# Designing an antibody against a DUF385 domain-containing protein

The binder covers a mixed surface on a DUF385 domain-containing protein from Ktedonosporobacter rubrisoli, where hydrophobic loop residues lie among charged and polar side chains. It is an antibody Fv, made of VH and VL chains. All structures and binding outcomes here are predictions, with no experimental measurements behind them.

Target sequence: MFCSLNSKDDSMATNLAHLASEEVFYLTTIGRVSGRPHKVELWFALNGQTLYILHEGVVGDWIKNVERQPDVLVTIKDTQFTGKARLVKDRKEDELARQLLAGKYQKSADHLVEWVHAPLCFAVDLTI

Starting design: VH: EVQLVESGGGLVQPGGSLRLSCAASGFDFDDDTIHWVRQAPGKGLEWVASIDQDFDLTSYADSVKGRFTISADTSKNTAYLQMNSLRAEDTAVYYCARAEDDDGDISDPGVSLHYWGQGTLVTVSS VL: DIQMTQSPSSLSASVGDRVTITCRASQSIGRYLAWYQQKPGKAPKLLIYSASTLQSGVPSRFSGSRSGTDFTLTISSLQPEDFATYYCQQSYRLFTFGQGTKVEIK

Here is the predicted structure of the unmutated complex.
Amino acid sequence: MFCSLNSKDDSMATNLAHLASEEVFYLTTIGRVSGRPHKVELWFALNGQTLYILHEGVVGDWIKNVERQPDVLVTIKDTQFTGKARLVKDRKEDELARQLLAGKYQKSADHLVEWVHAPLCFAVDLTI
Amino acid sequence: EVQLVESGGGLVQPGGSLRLSCAASGFDFDDDTIHWVRQAPGKGLEWVASIDQDFDLTSYADSVKGRFTISADTSKNTAYLQMNSLRAEDTAVYYCARAEDDDGDISDPGVSLHYWGQGTLVTVSS
Amino acid sequence: DIQMTQSPSSLSASVGDRVTITCRASQSIGRYLAWYQQKPGKAPKLLIYSASTLQSGVPSRFSGSRSGTDFTLTISSLQPEDFATYYCQQSYRLFTFGQGTKVEIK
């Protein structure tokens, strides 16, 4: 019998590594005015149970939403996790996150240079 | 009611400077993002600069980088665009704009500009 | 930079016509696209965000669609108040507007 994907809490801790190669994930935030869920597609990298995001460009709703309500839903492929979003402020964590994201998406030193140096780096600490 | 009112436009010689103001009301200015968009006579829209006050983050179009500075004064509910080393191609109507706050049915992954001021004309001419 | 190539640059149409305006992104931008209407001497007005979602108060004759990097604004039955210039705008990375499409009376 195949396992239910709804058993994601404990079994998904051992399976995160195979999800790391997915190109995108979906972040669901809670609207800061409406209280309703808002889903966005983003690039990501994993380090253990922490998911990293770089943001290039102007601040949009999902960033303001997580600032007000950091509890989020993370969907990678067909697997869902809960987590807490935060702005990465520690210099060593910031450097690690950017190395992981660059390693995943940057094809050469000349590729995605502005994105790799994006002004904002977010982390989601997954609950497993 | 959200309102954005630009001011400070006028005639200036090339190489000169001008400061535009965007007076805001009807929303919480302290944690908002304000954008400047310009339109040369008979031409299309061009984004110029943005400021987000929560993250103290400014962004600029390549065409103005190093010459323009966006800032805000929360005590006056006003954003500013300081324009230095002005060129003829900077001649435009300058709009300030903002996005709507999340209103429940919006699933906007990006930034869409719901509110615009009336614009202020900057003419750079010798 | 992400370039937005809008076509046509202008068109002539009669009241009641179906009007289609196309905007092509130079790379994938997902659904990070908005459409604006601008009348002479006025600020732009948001019509559509997230490629296909109508802004509150916009008539249902306006619709937006996406196929890959191609985006379309459709006016199903043109009205006198729809003669204006239309702009697409991406917000995937910073902001880039299309060059505009002027819709004129035939």

Numbering is sequential along each chain. Binder residues are marked VH or VL, and unmarked residues belong to the target. Each mutant is compared with the working design, the best one so far.

## VH D to V at position 31 and L to D at position 57

Q: VH D31 in CDR-H1 grazes K64, and VH L57 in CDR-H2 rests against P119 and L120. Is predicted binding lower or higher after these changes?

A: Much lower, and the mutant cannot be placed reliably on the target. A charge facing a hydrophobic patch is a plausible cause, but the two changes cannot be separated.

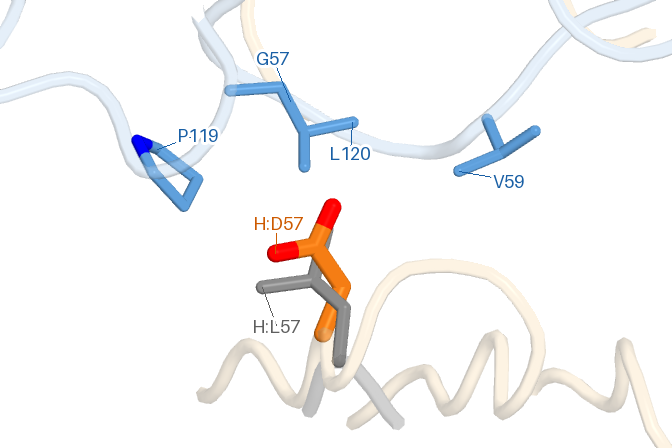
VH L to D at position 57, overlaid on the earlier pose near G57, V59, P119 and L120, with the old side chain gray, the new one orange and target residues blue. Here and below, any dashes link polar atoms that lie close in one sampled model; a bond that most other predictions lack is treated as absent in the text.

## VH L to W at position 57

Q: Does replacing only that leucine, beside P119 and L120, with tryptophan sacrifice binding strength?

A: Yes, predicted strength falls sharply, again without a dependable pose. Tryptophan is hydrophobic too, so size and shape probably matter here.

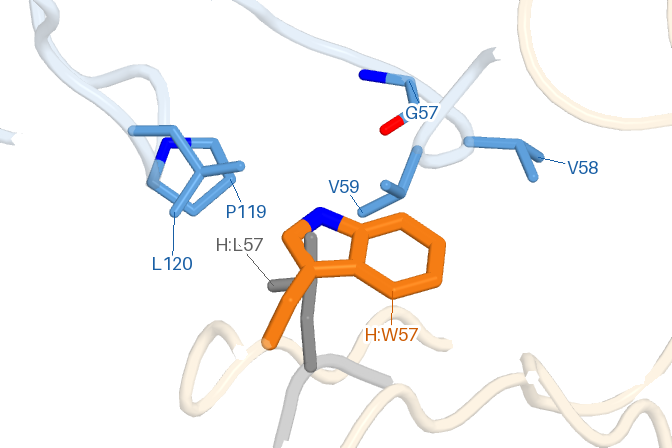
VH L to W at position 57, with G57, V58, V59, P119 and L120.

## VL Y to F at position 92

Q: VL Y92 in CDR-L3 just brushes W43. True or false: phenylalanine would cost the binder some binding.

A: False; it gains predicted binding and becomes the working design. VL F92 lies against W43 and W115 and forms a backbone hydrogen bond with G57, while VL S28 also meets W43. Losing the hydroxyl may let the ring settle against the tryptophans.

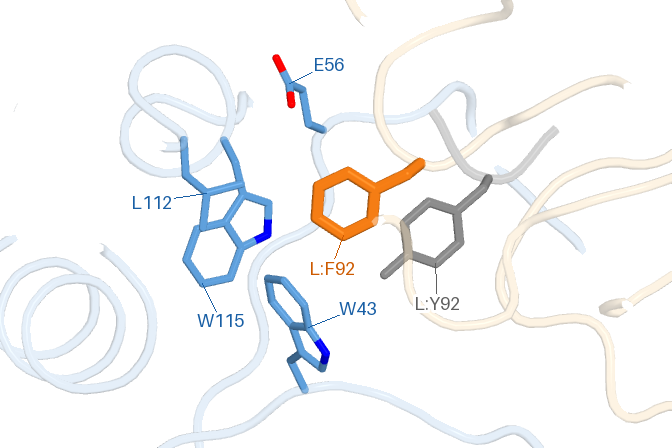
VL Y to F at position 92, with W43, E56, L112 and W115.

## VH D to N at position 102 and P to H at position 109

Q: In CDR-H3, VH D102 hydrogen-bonds to V33, S34 and H38, and VH P109 has a backbone hydrogen bond with W62. If we swap in both changes, does the binder hold on any differently?

A: Yes, its predicted hold is far weaker, and no trustworthy pose emerges. The hydrogen bonds may need a carboxylate, or the loop may need proline's rigidity.

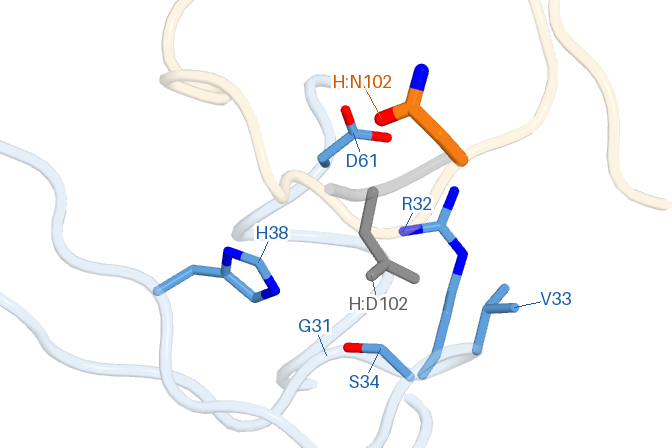
VH D to N at position 102, with G31, R32, V33, S34, H38 and D61.

## VL G to L at position 30

Q: VL G30 in CDR-L1 has no lasting contact with the target. Would the leucine mutant bind better or worse than the working design?

A: Better, by prediction, and the change is kept. VL L30 reaches L42 and W43, and VH P109 gains contact with V40. Leucine probably covers hydrophobic surface that glycine leaves bare.

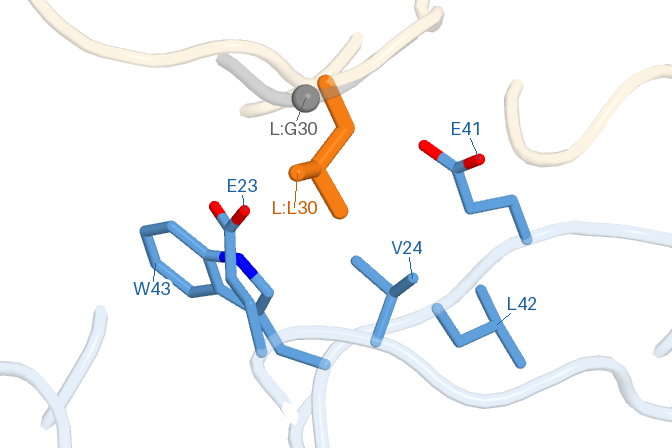
VL G to L at position 30, with E23, V24, E41, L42 and W43.

## VH I to D at position 106

Q: VH I106 in CDR-H3 leans on D61. Can you tell me whether aspartate here damages the interface?

A: Yes, binding is expected to suffer. VH D106 keeps no steady contact, and although VH S107 gains a hydrogen bond to H38, packing against E67 and E41 is lost elsewhere. The shorter side chain may fit less well, and D61 may also repel it.

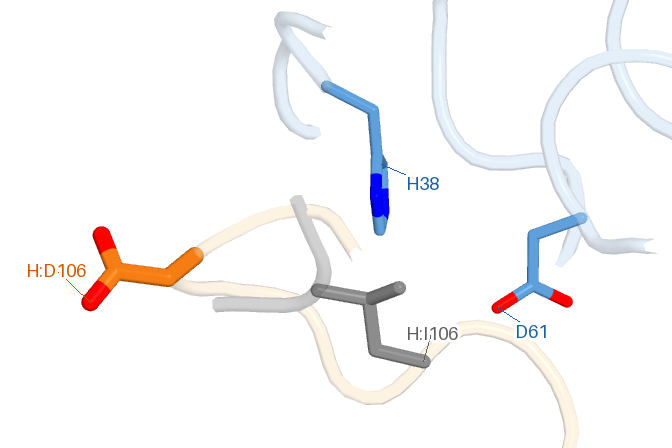
VH I to D at position 106, with H38 and D61.

## VH D to V at position 52

Q: VH D52 in CDR-H2 touches V59 and forms a salt bridge with K64. Is predicted binding lower or higher with valine?

A: Lower. Valine still meets V59, but the salt bridge disappears, as does the contact of VH F55 with E67. The lost charge pair likely outweighs new VL contacts with E41 and E56.

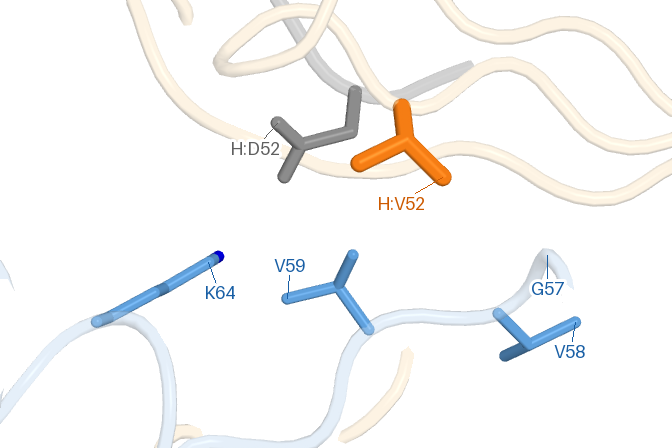
VH D to V at position 52, with G57, V58, V59 and K64.

## VH T to Y at position 33

Q: VH T33 in CDR-H1 lightly touches V58, V59 and K64. Does tyrosine sacrifice binding strength?

A: Yes, the predicted loss is large, even though the ring presses against V59 and K64. The contacts do not explain this, though the ring might crowd the salt bridges around K64.

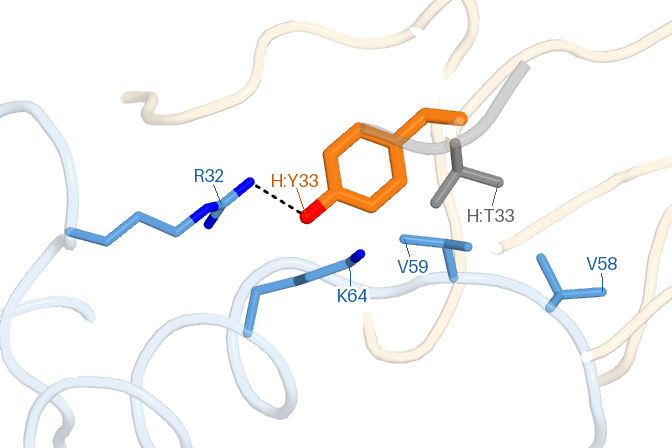
VH T to Y at position 33, with R32, V58, V59 and K64.

## VH D to Q at position 102 and D to A at position 103

Q: VH D102 hydrogen-bonds to H38 and the loop from R32 to S34, while VH D103 only skims H38. True or false: these changes would cost some binding.

A: True, predicted binding is lost. VH Q102 makes only a backbone hydrogen bond with H38, VH A103 makes glancing contacts, and VH L57 leaves L120. Both mutants lacking VH D102 fare poorly, suggesting that a short carboxylate suits this loop, though neither isolates the change.

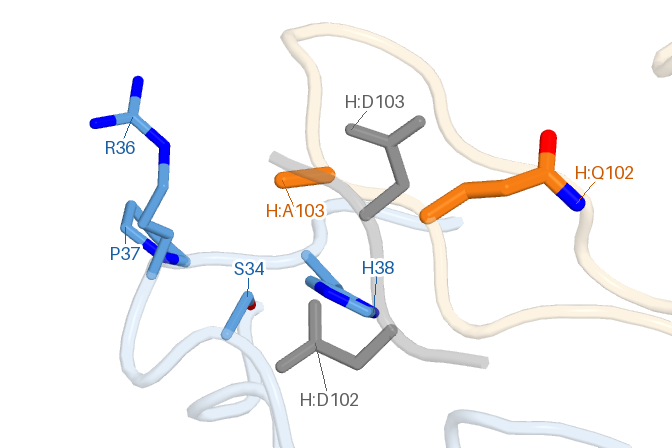
VH D to Q at position 102 and D to A at position 103, with the old binder overlaid on the new pose near S34, R36, P37 and H38.

## VH S to F at position 50

Q: VH S50 in CDR-H2 hardly reaches V58. If we swap in phenylalanine, does the binder hold on any differently?

A: Yes, its modelled hold weakens. The ring meets G57 and V58, but VH D102 loses contacts with V33 and S34, and VL R66 loses its salt bridge to E41. The added bulk may nudge the binder out of position.

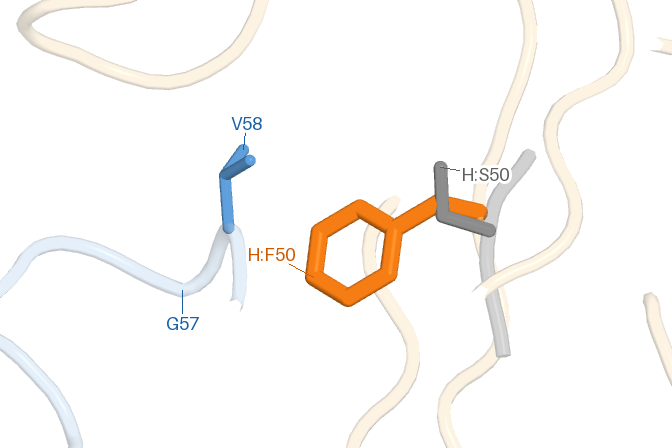
VH S to F at position 50, with G57 and V58.

## VL R to W at position 31

Q: VL R31 in CDR-L1 lies against E41. Would the tryptophan mutant bind better or worse than the working design?

A: Far worse, by prediction. Tryptophan scarcely meets E41, VH F55 leaves E67, and VH D102 loses hydrogen bonds to R32 and V33. A flexible, positive side chain probably suits E41 better than a bulky, neutral ring.

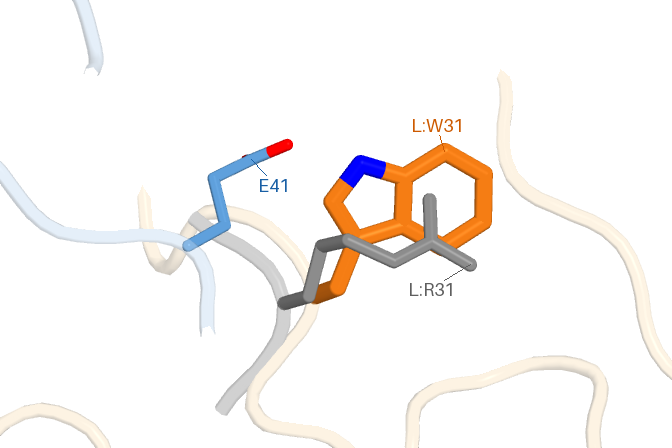
VL R to W at position 31, with E41.

## VH I to V at position 106

Q: VH I106 sits against D61. Can you tell me whether trimming it to valine damages the interface?

A: Yes, computed binding suffers. Valine has no stable contact, VH D102 loses a hydrogen bond to S34, and VL R31 and VL R66 lose contacts with E41, though VL Y32 gains one. Since neutral valine and charged aspartate both fall short, isoleucine's reach seems to matter.

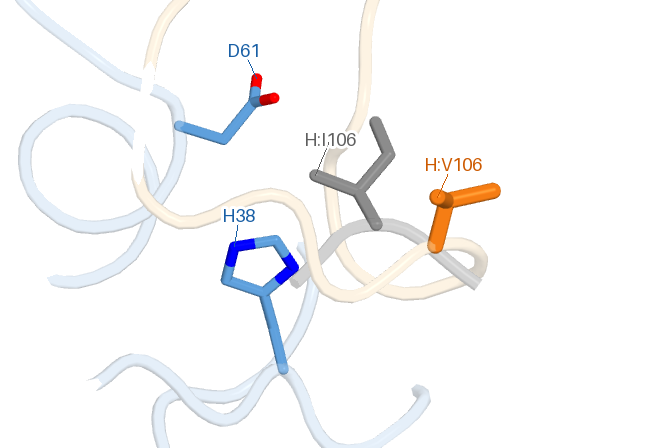
VH I to V at position 106, with H38 and D61.

## VH G to H at position 110 and VL R to F at position 93

Q: VH G110 in CDR-H3 grazes G60 and D61, while VL R93 in CDR-L3 touches E114 and forms a salt bridge with E56. Is predicted binding lower or higher after both changes?

A: Higher, and both enter the working design. VL F93 gives up the salt bridge but spreads across E56, G57, E114, W115 and A118, and VH S59 gains a hydrogen bond to G57. VH H110 has no persistent contact. The broader packing may help, but histidine could also shape its loop, so neither change earns sole credit.

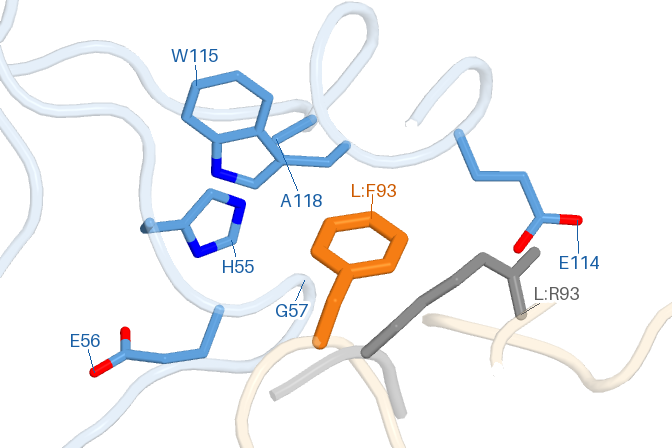
VL R to F at position 93, with H55, E56, G57, E114, W115 and A118.

## VL F to Y at position 95

Q: VL F95 in CDR-L3 rests on V58. Does tyrosine sacrifice binding strength?

A: No, predicted strength is about the same, and the working design keeps phenylalanine. Tyrosine only brushes V58, while VH I106 gains contact with K39 and VH P109 leaves V40. The gains and losses may cancel.

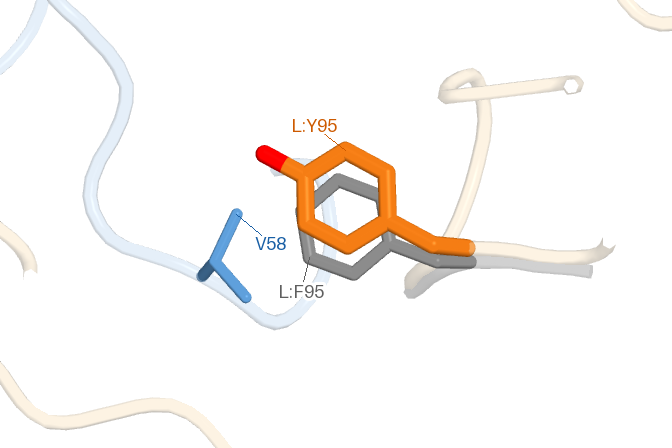
VL F to Y at position 95, with V58.

## The final design

The best design carries VL Y to F at position 92, VL G to L at position 30, VL R to F at position 93 and VH G to H at position 110. It is predicted to bind far better than the start, with a confidently modelled interface.

Final design: VH: EVQLVESGGGLVQPGGSLRLSCAASGFDFDDDTIHWVRQAPGKGLEWVASIDQDFDLTSYADSVKGRFTISADTSKNTAYLQMNSLRAEDTAVYYCARAEDDDGDISDPHVSLHYWGQGTLVTVSS VL: DIQMTQSPSSLSASVGDRVTITCRASQSILRYLAWYQQKPGKAPKLLIYSASTLQSGVPSRFSGSRSGTDFTLTISSLQPEDFATYYCQQSFFLFTFGQGTKVEIK

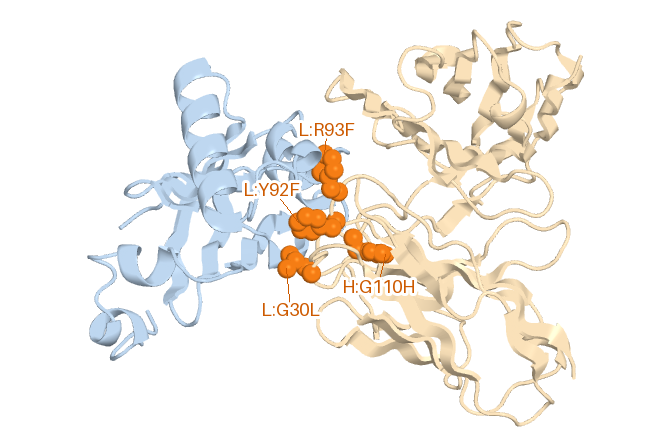
The final complex, with the target pale blue, the binder pale orange and side chains that differ from the start as orange spheres.

## What this target wants from a binder

The predictions favor hydrophobic side chains around W43 and W115: leucine at VL 30, phenylalanine at VL 92 and, alongside VH H110, phenylalanine at VL 93. VH F55, VH L57 and an aromatic ring at VL 95 cover the patch formed by V58, V59, P119 and L120.

At the polar sites, they favor aspartate at VH 52 facing K64, arginine at VL 31 facing E41 and, less certainly, aspartate at VH 102 beside H38 and the loop from R32 to S34.

They disfavor removing those charges, shortening VH I106, or placing large rings at VH 33, 50 or 57. Extra local contact does not by itself improve predicted binding, especially when hydrogen bonds and salt bridges elsewhere give way.